# Editing a minibinder against an archaeal zinc-binding protein

The target is a zinc-binding protein from Archaea, or possibly one domain of it.

Target sequence: MRVGVVICGANAERGMIMERAVELYSKKYFDRVIQFSACTVAPSPVILSMSGVEGKHLVSVNGCRSRCADLILNKNGVEPRMSVVMDDVIDRPLGKCESCTAFVFPDITEEEATRMAEAIGQAVEEASKD

The starting binder is a helical protein of 89 residues: PPRLSRRERRLLYALSRIRHNATREALEREDEPGFAERQLDFILRVARRLMRAYLGDVDDDEFAEVLRRSFGPESAAALLAYAARRARR

Structure prediction before any mutation:
């Protein structure tokens, strides 16, 4: 059974962590997941139904406490089995997720990205259960 | 798998910002007429512009691969299908 993973984007250090975490978790789970971006689900919700992935086998991955991936799914009548929020995973304060900032590439640690990737993987394992 | 260059890492981060902005726009504007087409057009236009800025001229296969890497295969397929439909008009 493959798990659907719906991912939001993020700005600043959150975006740096998110992109590295997605790279890490997908290497381990590539044949067990179907990955979507929340921004394409919104204009094309049919991609979820056509993939055959039910809400009990969906994981949302949110870059911040706004939980934008969750909100997109909820507006489409879908409740994910598991929801990952970066602020619940990374112990330090993270910068605001602003839409327009200077092109700055903040340093992040491999540990932070690994912790985020592990949280996504744990959610995938839980969502794979019937 | 090869390590990403600094340029490639910066492109993926820039694309993550596009995903964030587009998601916020969807939450605020999805009920507006024409939203779906505007959202898909926005993502494609900006993604192509960013790829050109960071990687230079890329062929269609490389464009598709970057979309798959950034947005995921299912979302990339939806974007590419839309682009093909638009091109036929």

The site combines loops, helices and a strand. The binder's first helix lay along the target's Cys8–Ala12 loop, passing Glu19 and reaching Leu71 and Ile72. Its other helices met target Ser37, Cys39, Thr40 and Pro43.

All structures and outcomes were inferred from computational predictions rather than measured. Every edit was made in the binder, on the best design so far.

## Isoleucine in place of Arg10, asparagine in place of Phe71

This mutant was predicted to bind far more loosely than the starting design. Arg10 had rested on target Phe105, and Phe71 on target Ser37 and Cys39. Asparagine offers little of a ring's nonpolar surface, which may have mattered, but no reliable pose emerged to show it.

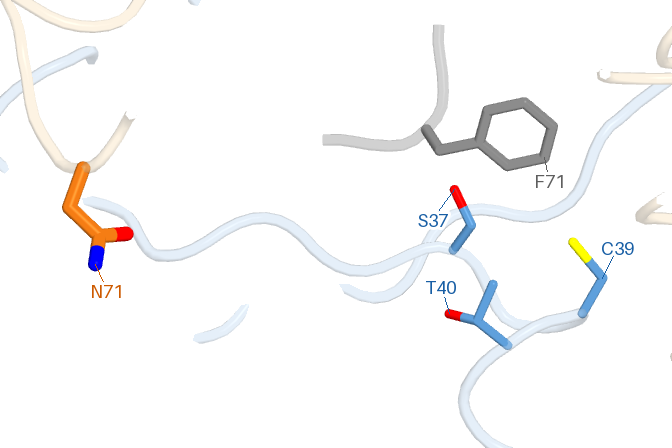
Asparagine in place of Phe71, laid onto the earlier pose near target Ser37, Cys39 and Thr40, with the old side chain gray, the new orange and target residues blue. Here and below, any dashes link polar atoms that lie close in one sampled model; some don't hold up in repeat predictions, and the text doesn't count them.

## Glutamate in place of Ala26, isoleucine in place of Ala36, tyrosine in place of Arg69, phenylalanine in place of Ser75

The predicted effect on binding was strongly unfavorable, and the binder could not be placed with confidence. Arg69 had formed a salt bridge with target Glu23, and Ser75 had hydrogen-bonded to target Ser37 and Thr40. Three small residues grew at once, so crowding is plausible.

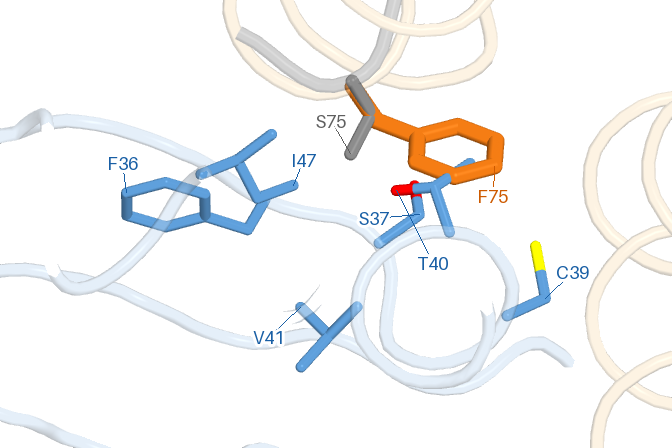
Phenylalanine in place of Ser75, laid onto the earlier pose near target Phe36, Ser37, Thr40 and Ile47.

## Serine in place of Ala22, glycine in place of Ser75

There was reason to expect stronger binding from this pair. Ser22 kept alanine's contact with target Cys39, while Gly75 gave up serine's hydrogen bonds and only grazed target Thr40 and Ile47. Removing that side chain may have let the helices settle differently: binder His20 gained a hydrogen bond to the target's Gly9 backbone, although Phe71 lost its backbone bond to target Ser37. Both edits were carried forward.

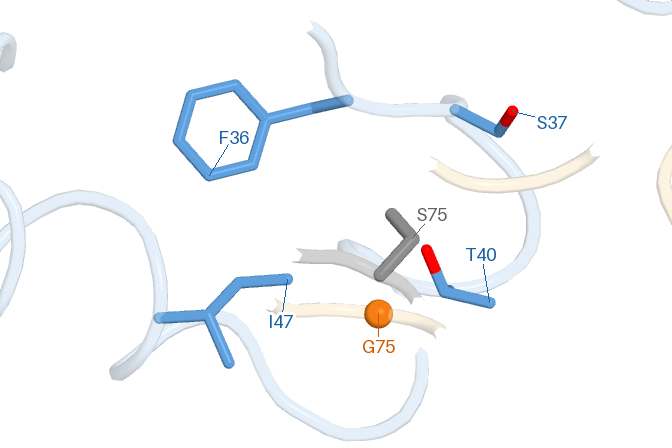
Glycine in place of Ser75, beside target Phe36, Ser37, Thr40 and Ile47.

## Asparagine in place of Ser16, tryptophan in place of Arg17, methionine in place of Leu27, lysine in place of Phe71

With the best design so far as the baseline, these edits sharply lowered predicted affinity and left the pose uncertain. Ser16 had sat against target Gly15 and Glu19, and Arg17 had brushed target Asn11. Bulk there may have hurt, as may replacing the ring over target Cys39 with a charge.

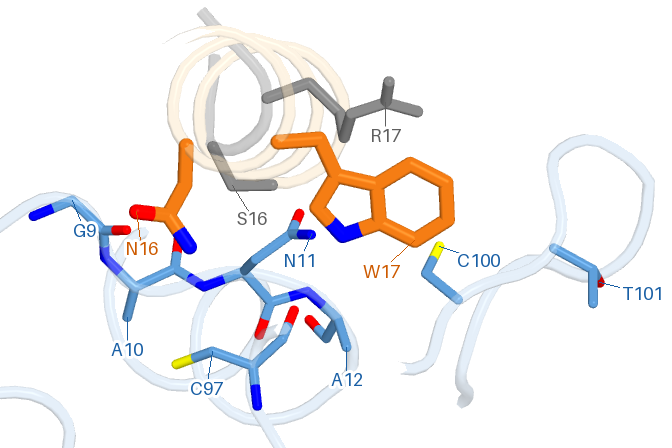
Tryptophan in place of Arg17 and asparagine in place of Ser16, laid onto the earlier pose near target Ala10, Asn11 and Cys100.

## Tyrosine in place of Arg19, leucine in place of His20, valine in place of Ala36, leucine in place of Glu74

This mutant lost heavily on predicted affinity and had no dependable pose. Arg19 had reached along target Ile7, Cys8 and Gly9 and paired with target Glu19. Tyrosine cannot form that salt bridge, nor can leucine's side chain replace histidine's hydrogen bond to target Gly9.

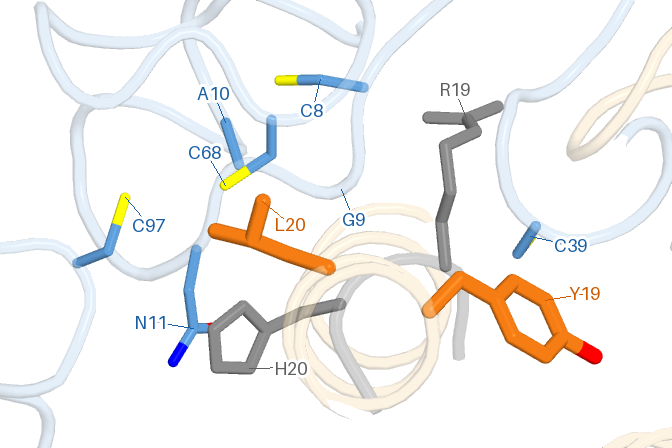
Tyrosine in place of Arg19 and leucine in place of His20, laid onto the earlier pose near target Cys8, Gly9 and Asn11.

## Isoleucine in place of Leu12, glutamine in place of Arg19, glutamate in place of Ala26, leucine in place of Phe35

Binding was modelled as much looser, with the binder's position unresolved. Glutamine is polar but lacks the positive charge that suited target Glu19. Leu12's packing on target Met16 and Phe35's on target Ala42 and Pro43 may also have suffered.

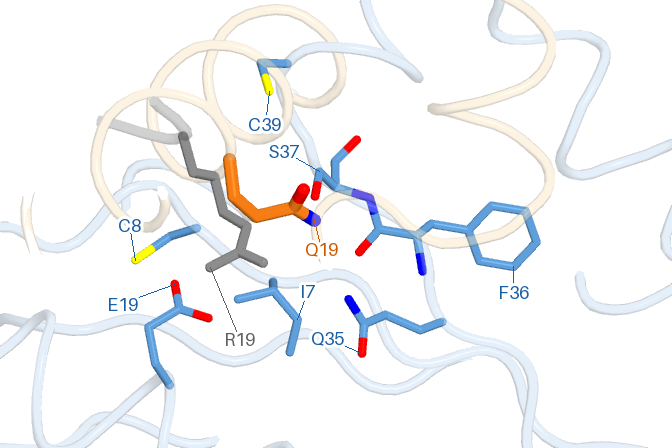
Glutamine in place of Arg19, laid onto the earlier pose near target Ile7, Glu19 and Ser37.

## Phenylalanine in place of Leu4, tyrosine in place of Leu79

The computed verdict was very unfavorable. Both leucines had made only glancing contact, whereas Phe4 lay against target Arg20, Ile108 and Thr109, and Tyr79 hydrogen-bonded to target Thr40. Binder Arg19 lost hold of target Ser37, but the contacts do not explain so large a drop.

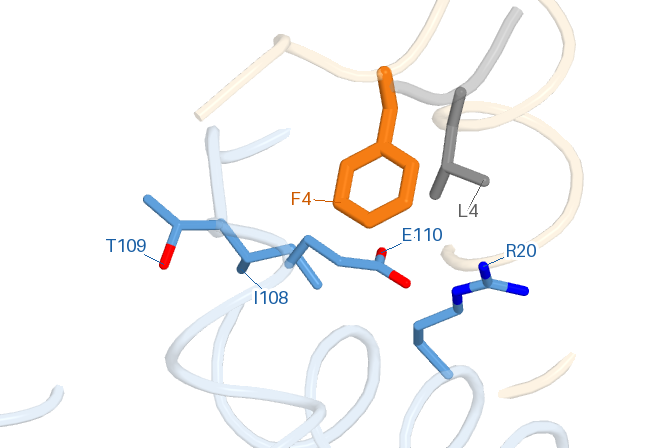
Phenylalanine in place of Leu4, beside target Arg20, Ile108 and Thr109.

## Leucine in place of Ser16, leucine in place of His20

Far weaker binding was expected, and no convincing pose was found. These positions sit one helical turn apart, facing the target's Gly9–Asn11 loop. Its exposed backbone probably suits polar partners better than two greasy side chains.

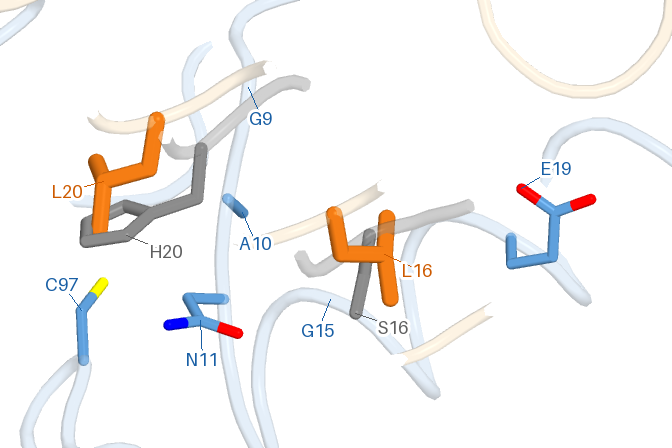
Leucines in place of His20 and Ser16, near target Gly9, Asn11, Gly15 and Glu19.

## Leucine in place of His20, tryptophan in place of Glu30, valine in place of Gln39, serine in place of Leu79

Predicted affinity fell far below the baseline, and the binder adopted a different pose. Trp30 spread over target Ala42, Ile72, Lys75 and Asn76, but Leu20 left target Gly9 for Cys39. Val39 lacked glutamine's hydrogen bond to the target's Cys39 backbone. The added nonpolar surface apparently could not replace those anchors.

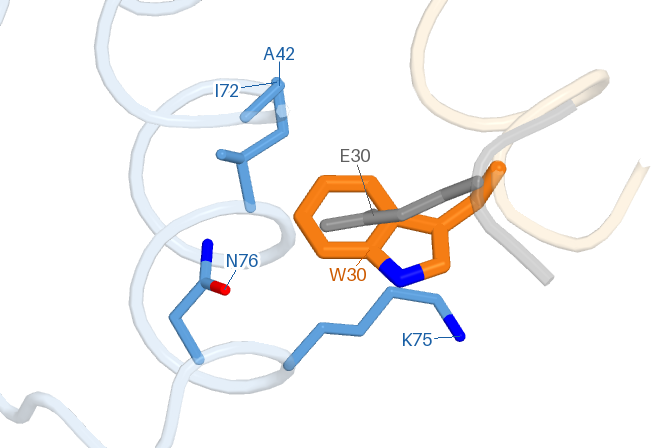
Tryptophan in place of Glu30, beside target Ala42, Ile72, Lys75 and Asn76.

## Arginine in place of Thr23, phenylalanine in place of Glu30

Against the best design so far, this mutant lost by a wide predicted margin, without a trustworthy pose. Thr23 had hydrogen-bonded to the target's Gly9 backbone, where arginine may be too long or poorly suited by its charge. Phenylalanine could not reproduce Glu30's hydrogen bond to target Asn76.

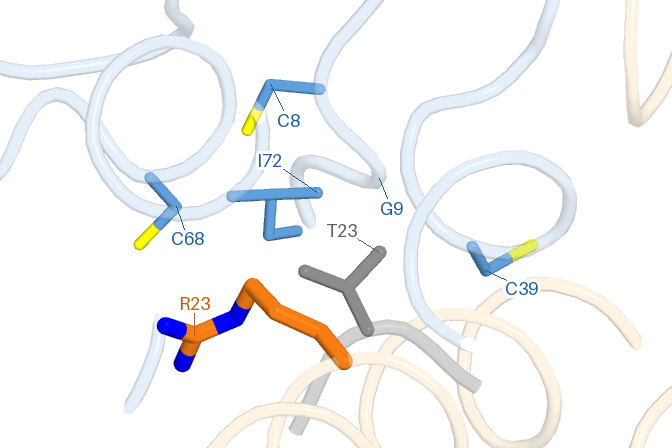
Arginine in place of Thr23, near target Cys8, Gly9, Cys68 and Ile72.

## Aspartate in place of Ser16, methionine in place of Leu27, glutamate in place of Ala36, leucine in place of Glu74

The model pointed to much looser binding. Met27 and Glu36 kept their predecessors' partners, and Leu74 added contact with target Ile34 and Ser51. Asp16 hydrogen-bonded to the target's Ala10 backbone but brought a negative charge close to target Glu19, making repulsion a reasonable suspect.

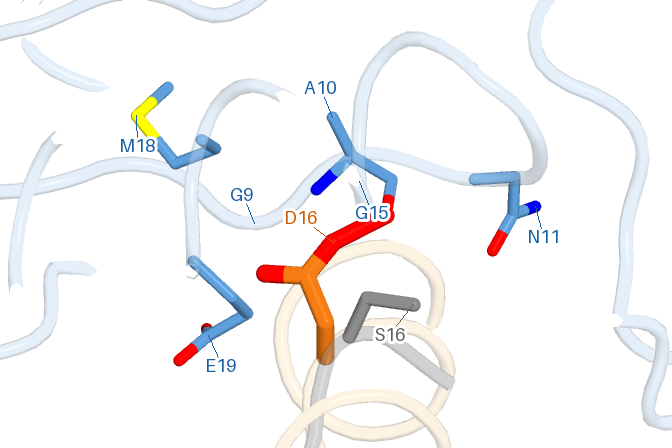
Aspartate in place of Ser16, beside target Ala10, Gly15 and Glu19.

## Lysine in place of Arg10, alanine in place of Ser16, aspartate in place of Arg19, isoleucine in place of Tyr54

These edits were predicted to be highly unfavorable and yielded no firm pose. Aspartate reversed the charge facing target Glu19, probably turning attraction into repulsion. Ser16 also lost its hydroxyl, and Tyr54 the ring that had touched target Phe105.

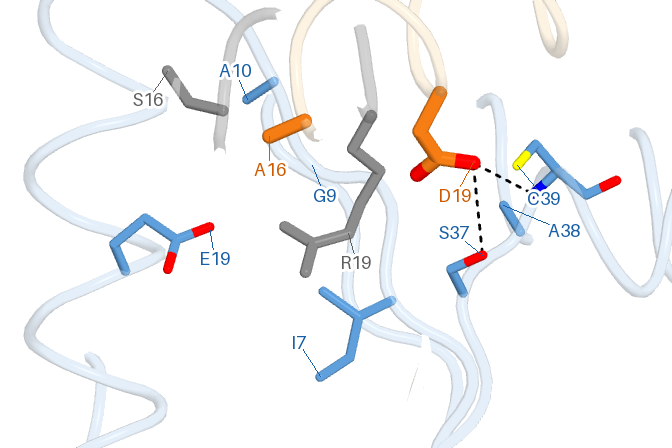
Aspartate in place of Arg19 and alanine in place of Ser16, near target Gly9, Ala10, Glu19 and Ser37.

## Glycine in place of Arg10, valine in place of Leu15, glutamine in place of Thr23, tryptophan in place of Leu40

There were grounds to expect stronger binding here. Gln23 kept the hydrogen bond to target Gly9 and also reached target Cys8 and Cys68. Trp40 covered target Thr40, Pro43 and Ser44, where leucine had met only the proline. Binder Phe71 regained a backbone bond to target Ser37.

Gly10 gave up target Phe105 and Val15 drew back from target Glu19, so those contacts appear dispensable. Fuller packing at positions 23 and 40 may explain the gain, though neither was tested alone. All four edits were carried forward.

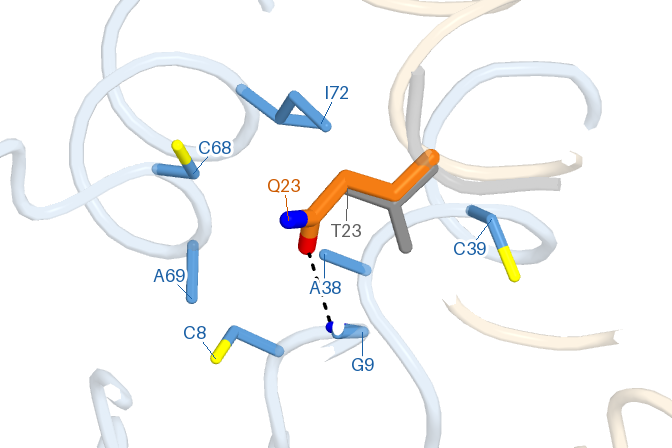
Glutamine in place of Thr23, beside target Cys8, Gly9, Cys68 and Ile72.

## Aspartate in place of His20, histidine in place of Phe35, phenylalanine in place of Trp40, lysine in place of Arg69

Relative to the new baseline, computed affinity dropped steeply. Asp20 hydrogen-bonded to target Asn11 but lost target Gly9 and Cys97, suggesting that polarity alone is not enough. His35 let go of target Ala42 and Pro43, and Phe40 kept only the proline, thinning the cover over that patch.

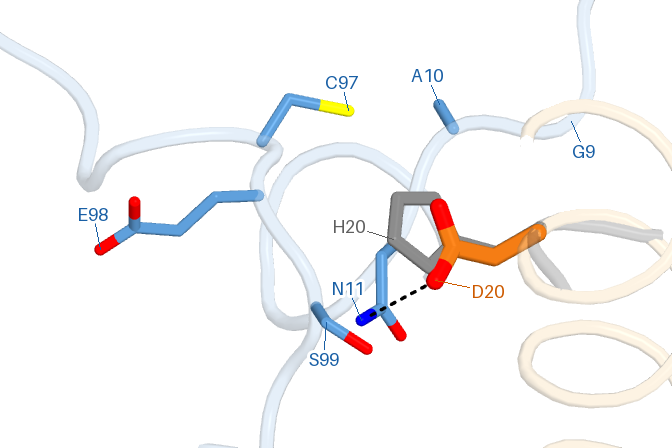
Aspartate in place of His20, near target Gly9, Asn11 and Cys97.

## Valine in place of Leu12, glutamate in place of Gln23, asparagine in place of Gln39, tyrosine in place of Phe71

This mutant trailed far behind on predicted affinity. Val12 and Asn39 kept the same partners. Glu23 still bonded to target Gly9 but carried a charge toward target Cys68 and Ile72, a largely nonpolar setting. Tyr71 lost the backbone bond to target Ser37 and the packing on target Cys39 and Thr40. Either change could have been costly.

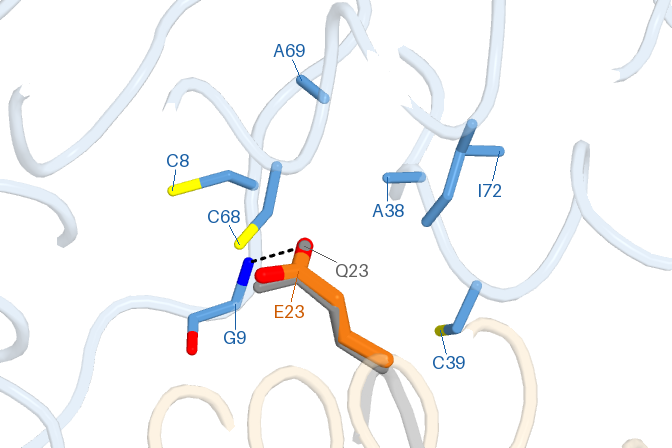
Glutamate in place of Gln23, beside target Cys8, Gly9, Cys68 and Ile72.

## Isoleucine in place of Val15, phenylalanine in place of Ala26

Binding was predicted to be far looser. Both side chains made fuller contact, Ile15 with target Glu19 and Phe26 with target Ala42 and Ile72. However, binder Gln23 lost target Cys68 and binder Leu27 lost target Leu71, as though the added bulk had propped the helix away.

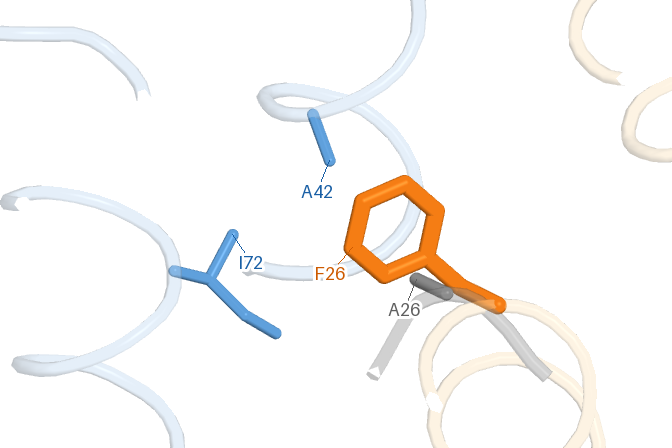
Phenylalanine in place of Ala26, beside target Ala42 and Ile72.

## What this target wants from a binder

The best design overall carried Gly10, Val15, Ser22, Gln23, Trp40 and Gly75. It was predicted to bind far better than the start, with a confidently modelled interface.

Final sequence: PPRLSRRERGLLYAVSRIRHNSQREALEREDEPGFAERQWDFILRVARRLMRAYLGDVDDDEFAEVLRRSFGPEGAAALLAYAARRARR

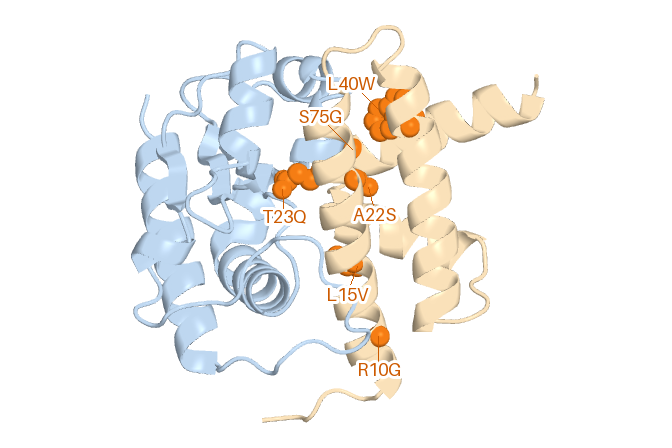
The final complex, with the target pale blue, the binder pale orange and side chains that differ from the start as orange spheres.

Because edits came in groups, each position's role is an inference. On the binder's first helix, the predictions favor Arg19 opposite target Glu19, with Ser16, His20 and a neutral Gln23 hydrogen-bonding to the target's backbone at Gly9 and Ala10. Binder Tyr13, Arg17 and Tyr54 add backbone bonds along the target's Cys100–Phe105 loop.

Around this polar center, the predictions favor nonpolar cover: binder Leu27 on target Leu71 and Ile72, Phe35 and Trp40 on target Pro43, and Phe71 on target Ser37, Cys39 and Thr40. Binder Gln39 adds a hydrogen bond to the target's Cys39 backbone.

They favor keeping binder positions 26 and 75 small, and disfavor acids near target Glu19, leucine at binder positions 16 and 20, and a charge at position 23. Extra contact is no guarantee, since large rings at the interface edge also appeared in mutants predicted to bind far more weakly.